# Reading a Two-Helix Interface, Swap by Swap

The target is a bacterial DinB-like domain-containing protein, possibly just one domain of it, and the binder is a 91-residue minibinder.

Target sequence: MGGQMSVDRSHEKENDAERERLRSLVGRLSDAELAKPMPAGWTVAAVLAHVGFWDARAIYWTDKWEGGAQPSAPDSETREDVEWINESAKPHCLALPPRDAARLALRLAEEADAKVAALSDDLLEKVRAVGPPFNLSRAEHRREHLDDIERALRG

Starting binder sequence: MLKFTETYEEDGLTLTAEVITEDDDEEDYELAVDDADFEIFFAKILFKAFKANGITDKEELKEKLEEKFEDRVEFLREFYPDYEITLTVEE

Predicted starting complex, target first:
């Protein structure tokens, strides 16, 4: 009805690109590089675990919606709440052995991207209509932190 | 009163998330439940990571998870002050 344009899925190509970038980075970094300190008490590996934490949240929400729950804005993901969530999750990110954190981040990125890509057109439109703070682009978050990591490794 | 309980058992440990409210007409109940339930979901992921790191002793696993849950429940209670939220690990 109403010859609608196809649903915008441009986030899928971006997600694929940054996931492949993540895979390449994880594959080439040594254990010493993964353990390297970054600002504010982070390490390279902890930043990767942090990327994985948010992919795990994306997996959780998409599973709920695929199971029949109506998409809604997760209030806990506002800008102020995100900072609070990140600080409360940081100890978890630091506690993982560096190589395990890197492997986990990649597995979660693969699953999150697959879950997001599998959303039906109807669900995708509903999720997009809810808007921030949920983000179909997993790539945006990955790109930011992968850039930070590469900058830190260059010195 | 509304009450949510989610329980997960692995390696002789039982992880429980609970959300309780006295108010039957609450606006954020489903969100509070989902955030607490997510903590169980993520704890399953942490279990696998700890065991891969050689942490297989039940008491050590319990201590690690209790430390994580203490930080997370404090955060959830501040974000959802009208609800009784608990995250526990029991043998």
């Amino acid at each position: 009805m109403g010859g609608q344009m196809s649903v915008d899925r441009s986030h899928e190509k971006e997600n694929d690109a940054e996931r492949e970038r993540l895979r390449s980075l994880v594959g080439r970094l040594s254990d010493a590089e993964l353990a390297k300190p970054m600002p504010a008490g982070w390490t390279v590996a902890a930043v990767l675990a942090h990327v994985g934490f948010w992919d795990a949240r994306a997996i959780y929400w998409t599973d709920k919606w695929e199971g029949g729950a109506q998409p809604s804005a997760p209030d806990s993901e506002t800008r102020e709440d995100v900072e609070w969530i990140n600080e409360s999750a940081k100890p978890h990110c630091l506690a993982l052995p560096p190589r395990d954190a890197a492997r986990l981040a990649l597995r979660l990125a693969e699953e999150a991207d697959a879950k997001v890509a599998a959303l039906s057109d109807d669900l995708l439109e509903k999720v997009r209509a809810v808007g921030p703070p949920f983000n179909l682009s997993r790539a945006e978050h990955r790109r930011e932190h992968l850039d930070d990591i590469e900058r830190a490794l260059r010195g | 009163m509304l009450k949510f309980t989610e329980t997960y058992e692995e390696d002789g440990l039982t992880l429980t998330a609970e959300v309780i409210t006295e108010d039957d007409d609450e606006e954020d109940y489903e969100l509070a439940v989902d955030d607490a339930d997510f903590e169980i979901f993520f704890a399953k992921i942490l279990f696998k990571a700890f065991k891969a790191n050689g942490i297989t002793d039940k008491e050590e696993l319990k201590e690690k998870l209790e430390e994580k849950f203490e930080d997370r429940v404090e955060f959830l209670r501040e974000f959802y002050p009208d609800y009784e939220i608990t995250l526990t690990v029991e043998e």

All structures and binding effects here are computational predictions; no experimental measurements were used.

## The end of helix 1, and helix 2 at H92

Does A52R hurt or help the binder's binding to the target? The parent is the starting design. A52 sits late in the binder's helix 1 and makes no steady contact with the target.

Prediction: Hurts, by a large margin. The parent stays as it was. With R52 in place, the model no longer settles on a trustworthy arrangement of the two proteins, so there are no new contacts to read. A likely reason is size and charge: a long, positively charged side chain replaces a very small neutral one.

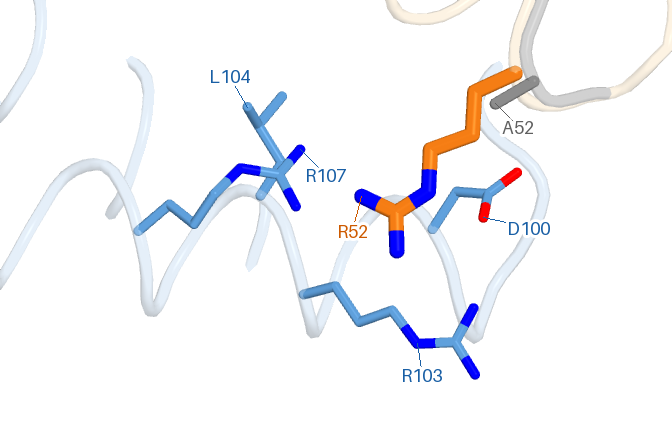
A52R, laid onto the earlier design's pose, with the old side chain in gray, the new one in orange and target residues D100, R103, L104 and R107 in blue. Here and below, any dashes link polar atoms that lie close in one sampled model; the text follows the consensus of the predictions, so the two can differ.

How would you describe the impact of I40A/K68Y on binding? This design makes two swaps in the same parent. I40, in helix 1, has no steady target contact. K68, in helix 2, lies against the target's H92.

Prediction: Positive, most likely. Both swaps are carried forward into a new parent. A40 still touches nothing steadily, while Y68 keeps the contact with H92. Elsewhere, D34 loses W61, F41 loses A56 and I45 loses L104, so the gain is not a matter of more contacts. An aromatic ring may suit H92 better than a lysine chain does, but the swaps come together and neither can claim the credit.

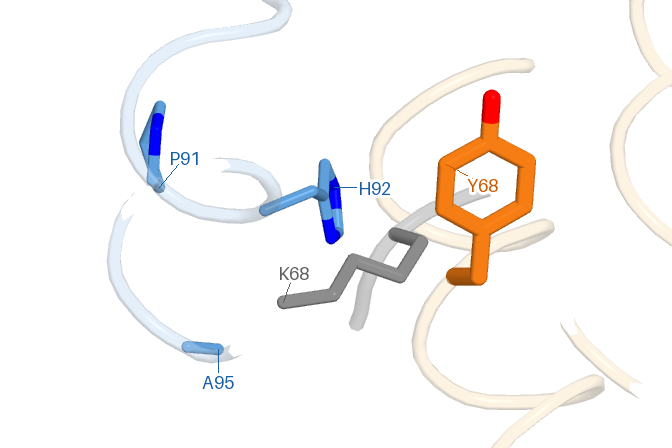
K68Y beside target residues P91, H92 and A95.

## Helix 1, from R57 across to D100

Good or bad for binding: D35L? In the parent, D35 on the binder's helix 1 forms a salt bridge with the target's R57.

Prediction: Bad, and severely so. The swap is dropped. No reliable pose emerges with L35. The probable reason is charge: leucine cannot pair with the positive R57, which is left without that partner.

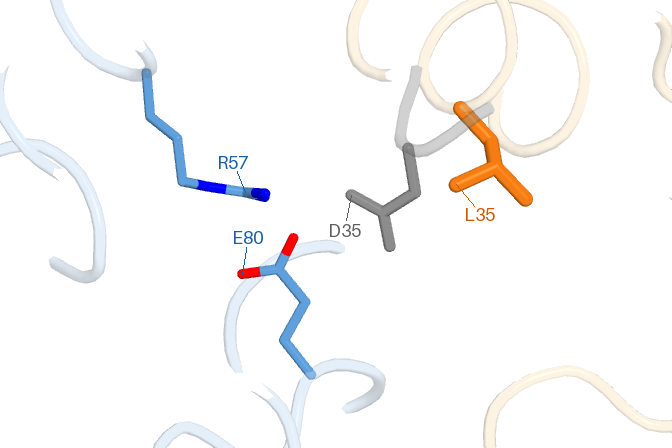
D35L, laid onto the earlier design's pose, with target residues R57 and E80.

Does N53V hurt or help the binder's binding to the target? N53, near the end of helix 1, hydrogen-bonds to the target's D100 and also rests against it.

Prediction: Hurts. The parent is unchanged. V53 still touches D100, but the hydrogen bond is gone. D34 regains its contact with W61, which does not make up the difference. The likely reason is polarity: valine's side chain offers an acidic residue nothing to hydrogen-bond with.

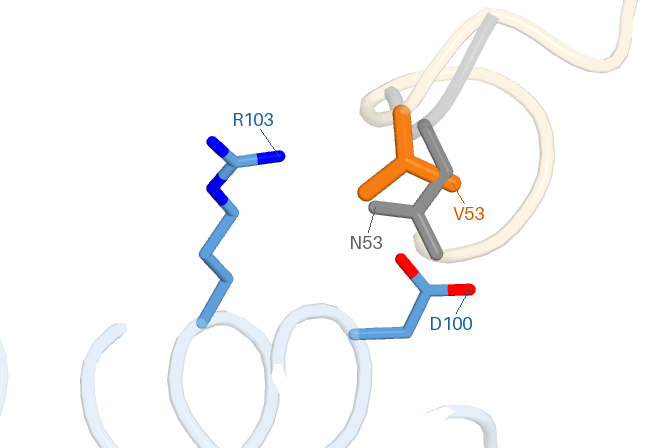
N53V near target residues D100 and R103, with the old binder laid onto the new pose.

How would you describe the impact of L46E on binding? L46 lies on helix 1, and in the parent it has no steady contact with the target.

Prediction: Negative, most likely. The swap is not kept. On paper the design gains: E46 forms a hydrogen bond to the target's H92, and D34 again touches W61. The contacts therefore don't explain the result. It is a useful reminder that a new hydrogen bond does not guarantee better predicted binding.

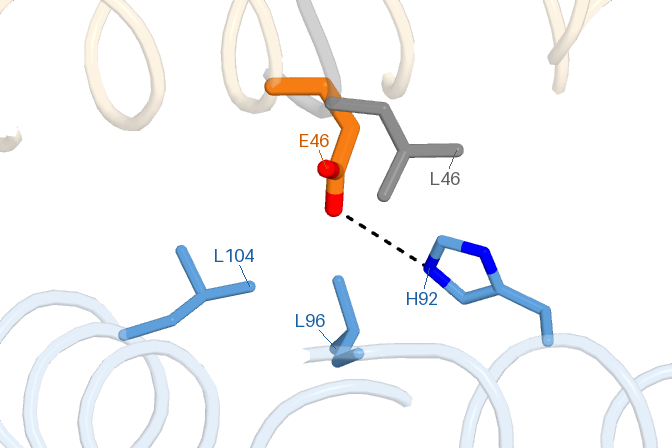
L46E with target residues H92, L96 and L104.

Good or bad for binding: N53L? This design returns to N53, which in the parent still has both its hydrogen bond to D100 and its packing there.

Prediction: Bad. The parent stays. L53 keeps touching D100 without the hydrogen bond, just as valine does in the same place. D34 gains W61, while F75 on helix 2 loses W84. Leucine is bulkier than valine, yet the extra size brings no rescue, which again points to the missing polar group as the likely problem.

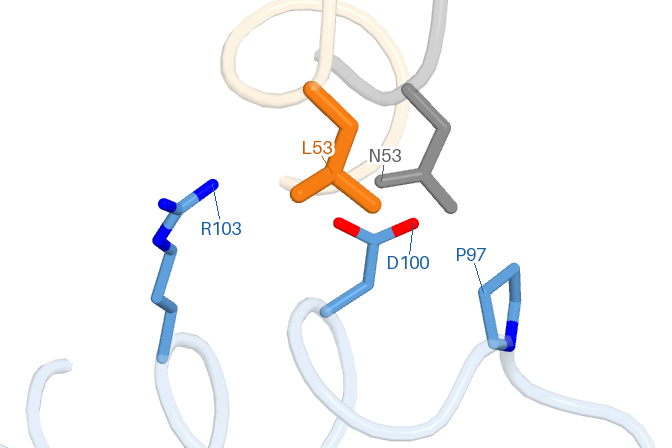
N53L with target residues P97, D100 and R103.

## The aromatic stretch of helix 1

Does F38E hurt or help the binder's binding to the target? In the parent, F38 is buried among the target's F53, A56, R57 and Y60.

Prediction: Hurts, with a large loss. F38 stays in the parent. E38 makes a salt bridge with R57 and still touches Y60, but it gives up F53 and A56. Other parts shift too: D35 loses its own salt bridge with R57, N53 loses D100 altogether, and L46 picks up L104. The likely reason is that a charged side chain is a poor replacement for a broad nonpolar ring here, even with an opposite charge in reach.

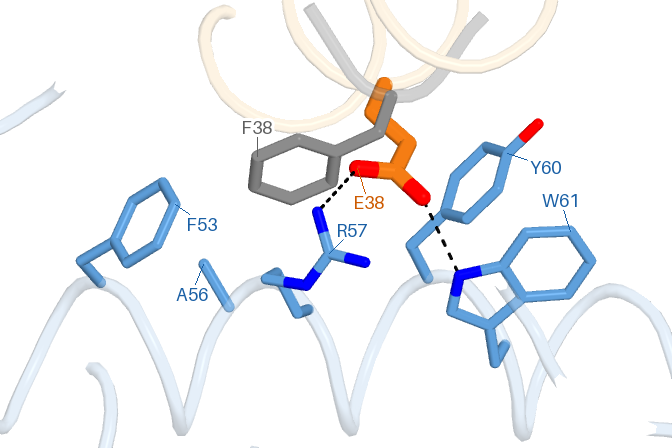
F38E with target residues F53, A56, R57, Y60 and W61.

How would you describe the impact of F41Y/Y68K on binding? F41, on helix 1, touches the target's I59 and Y60. Y68, on helix 2, packs against H92, and this swap would return it to the starting design's lysine.

Prediction: Negative, most likely. Neither swap is kept. Y41 holds on to Y60 and gains a hydrogen bond to D63, but loses I59. K68 makes only slight contact with H92. The binder's Y8 gains a hydrogen bond to the target's K64, while F75 loses W84. The weakened contact at H92 may contribute, though with two swaps made at once the loss cannot be assigned to either.

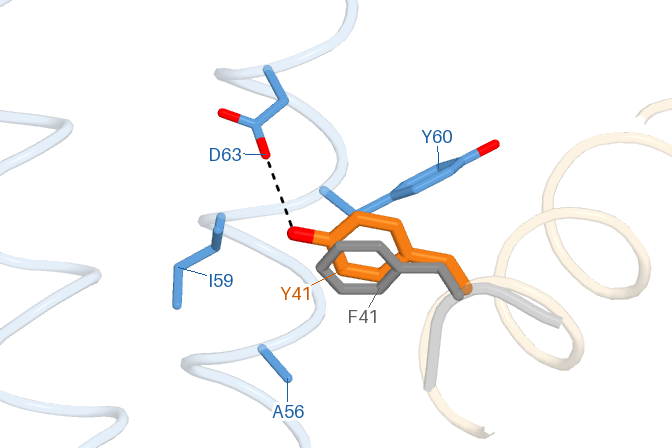
F41Y with target residues A56, I59, Y60 and D63.

Good or bad for binding: F38R? The same phenylalanine is in question, still set among F53, A56, R57 and Y60 in the parent.

Prediction: Bad, by a wide margin. The parent is unchanged. R38 leaves the model without a dependable pose. Arginine brings a positive charge towards the target's R57, but glutamate, with the opposite charge, also does very poorly here. The likelier common cause is the loss of the nonpolar ring.

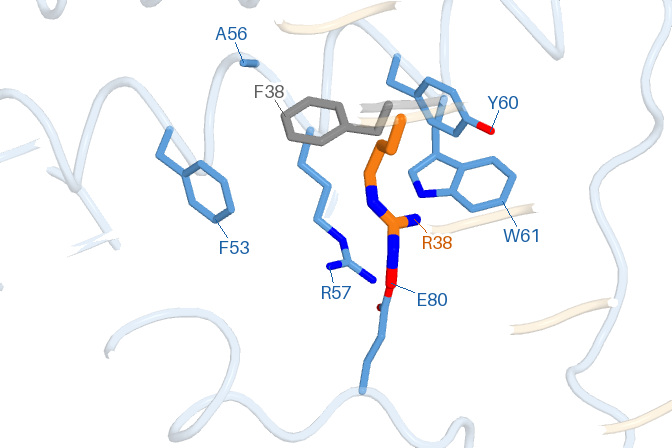
F38R with target residues F53, A56, R57, Y60, W61 and E80.

Does D37F hurt or help the binder's binding to the target? D37 is F38's neighbor on helix 1. In the parent it hydrogen-bonds to the target's Y60 and packs against it.

Prediction: Hurts. D37 stays. F37 still lies against Y60, but the hydrogen bond disappears. The plausible reason is that phenylalanine's side chain has no polar group to replace it, so one ring resting on another is not enough compensation.

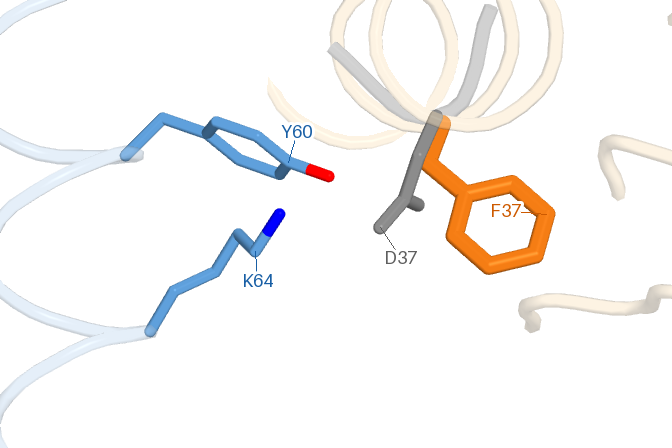
D37F with target residues Y60 and K64.

## Helix 2 beside H92 and S88

How would you describe the impact of Y68N on binding? In the parent, Y68 packs against the target's H92.

Prediction: Negative, most likely. The parent keeps its tyrosine. N68 both touches H92 and hydrogen-bonds to it, and D34 gains W61. Against that, N53 no longer packs on D100 and R72 no longer packs on S88. Since asparagine does reach H92, the likely shortfall is its small side chain, which has no aromatic ring to lay against the histidine.

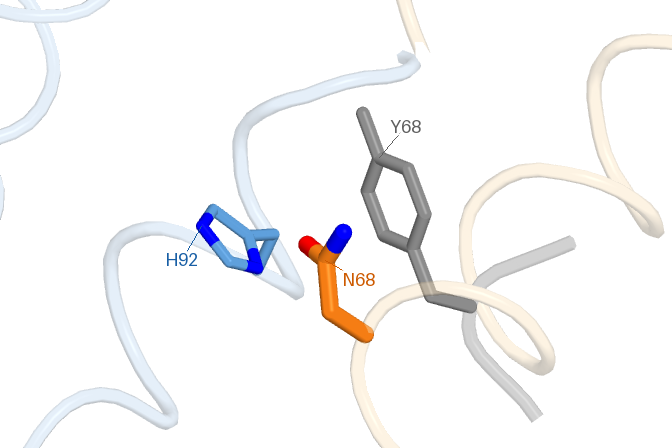
Y68N with target residue H92.

Good or bad for binding: R72K? R72, also on helix 2, uses its side chain to hydrogen-bond to both the backbone and the side chain of the target's S88, and packs against that residue as well.

Prediction: Good. The swap is carried forward, and the new parent has K72. Both hydrogen bonds to S88 survive, though the packing there does not. On helix 1, D34 gains W61 and F42 gains H92. Lysine keeps the positive charge, which fits the preserved hydrogen bonds, but the contacts don't settle why it should be better than arginine.

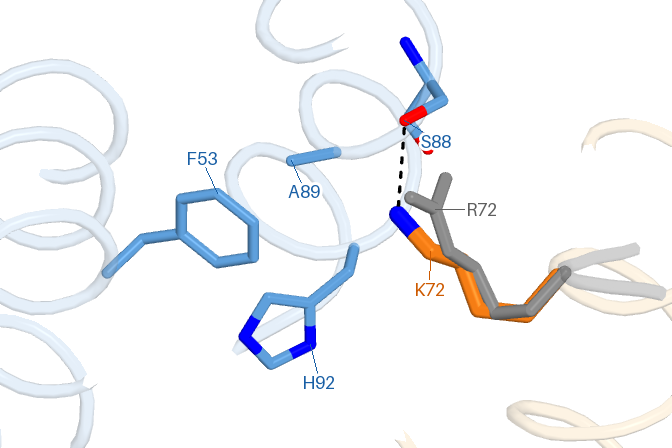
R72K with target residues F53, S88, A89 and H92.

## Strand 1 and the face of helix 1

Does Y8L/N53S hurt or help the binder's binding to the target? Y8, on the binder's strand 1, only grazes the target's Y60. N53 has its hydrogen bond to D100 and packs there too.

Prediction: Neither; the design comes out about level with its parent, which stays in place. L8 has no steady contact. S53 loses the hydrogen bond but touches both P97 and D100, and K72 gains packing on S88. These changes may offset one another. With two swaps together, the result cannot show that serine alone is harmless at position 53.

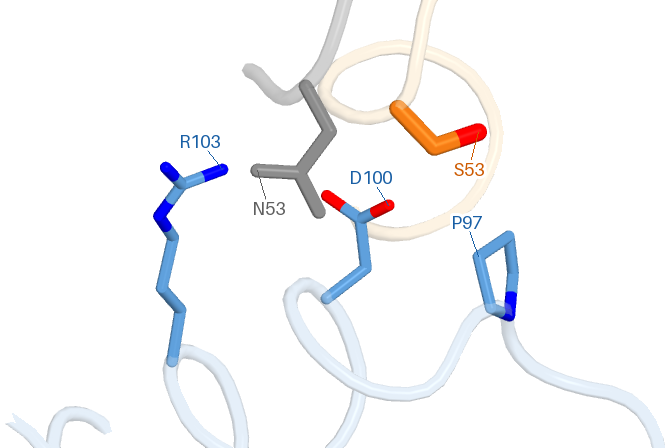
N53S with target residues P97, D100 and R103.

How would you describe the impact of F42Y on binding? F42, in the middle of helix 1, packs against the target's F53, A56 and H92.

Prediction: Positive, most likely. Y42 is carried forward into a new parent. It keeps all three of those contacts and adds a hydrogen bond to H92, while L76 on helix 2 gains W84. The likely reason is that tyrosine retains the aromatic ring and adds a polar group where the histidine can use it.

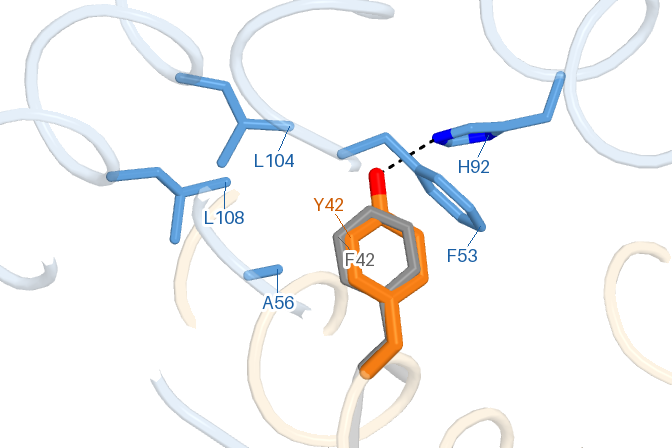
F42Y with target residues F53, A56, H92, L104 and L108.

Good or bad for binding: F38T? In the parent, F38 still packs against F53, A56, R57 and Y60.

Prediction: Bad, and heavily so. The parent keeps F38. With T38 the model finds no pose worth trusting. Threonine is uncharged, so charge cannot be the whole story at this position. It is also much smaller than phenylalanine and has no ring, so lost nonpolar bulk is the likely reason, and one that fits glutamate and arginine too.

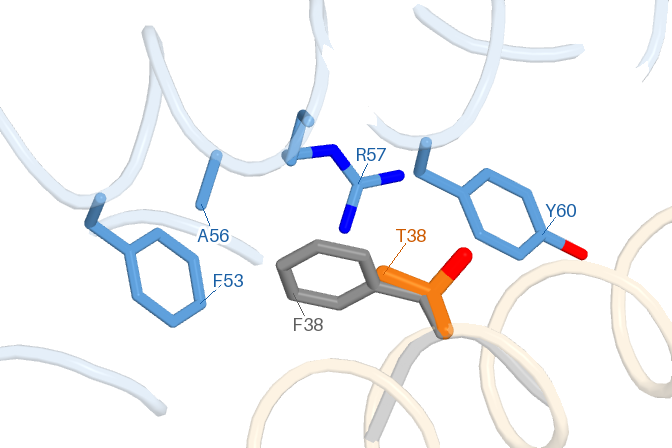
F38T, laid onto the earlier design's pose, with target residues F53, A56, R57 and Y60.

## The whole interface

The best design overall is the parent that contains Y42. It differs from the start by I40A, K68Y, R72K and F42Y, and its predicted binding is far better.

Final binder sequence: MLKFTETYEEDGLTLTAEVITEDDDEEDYELAVDDADFEAFYAKILFKAFKANGITDKEELKEKLEEYFEDKVEFLREFYPDYEITLTVEE

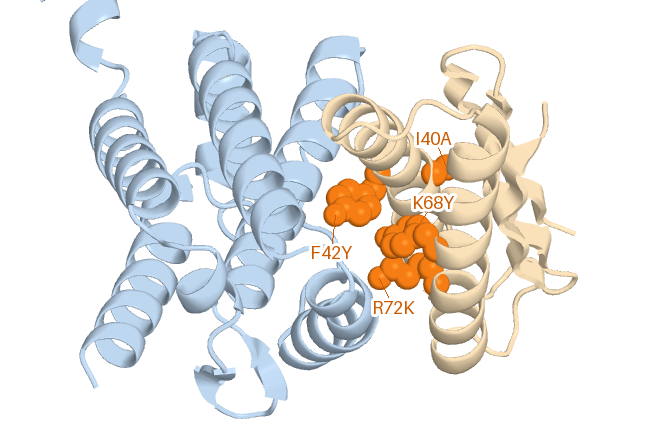
The whole final complex, with the target in pale blue, the binder in pale orange and the side chains that differ from the start as orange spheres.

## What this target wants from a binder

The predictions favor a helix 1 that presents a nonpolar ring at its center and acids beside it. Position 38 needs phenylalanine's bulk among F53, A56, R57 and Y60; glutamate, arginine and threonine all bring large predicted losses. Position 35 favors an acid to pair with R57, and position 37 favors aspartate over phenylalanine at Y60.

Around H92, aromatic side chains look best. Tyrosine at 42 is predicted to improve on phenylalanine, and tyrosine at 68 is favored over asparagine. Its advantage over lysine is less certain, because both comparisons include a second swap. At 72, lysine is favored over arginine, with S88 as its partner.

Near D100, asparagine at 53 is favored over valine and leucine; serine remains open, having been tried only alongside Y8L. The predictions also advise against arginine at 52 and glutamate at 46, even though neither original residue had a steady contact when it was swapped. F75, L76 and F79 complete the final model by packing against W84, but no swap tests them.

The broader lesson is to match the target's character at each spot: nonpolar bulk in the greasy pocket, opposite charge at R57, and rings near H92. A single added hydrogen bond or salt bridge is weak evidence by itself, as E38, E46 and N68 each gain one and are still predicted to bind less well.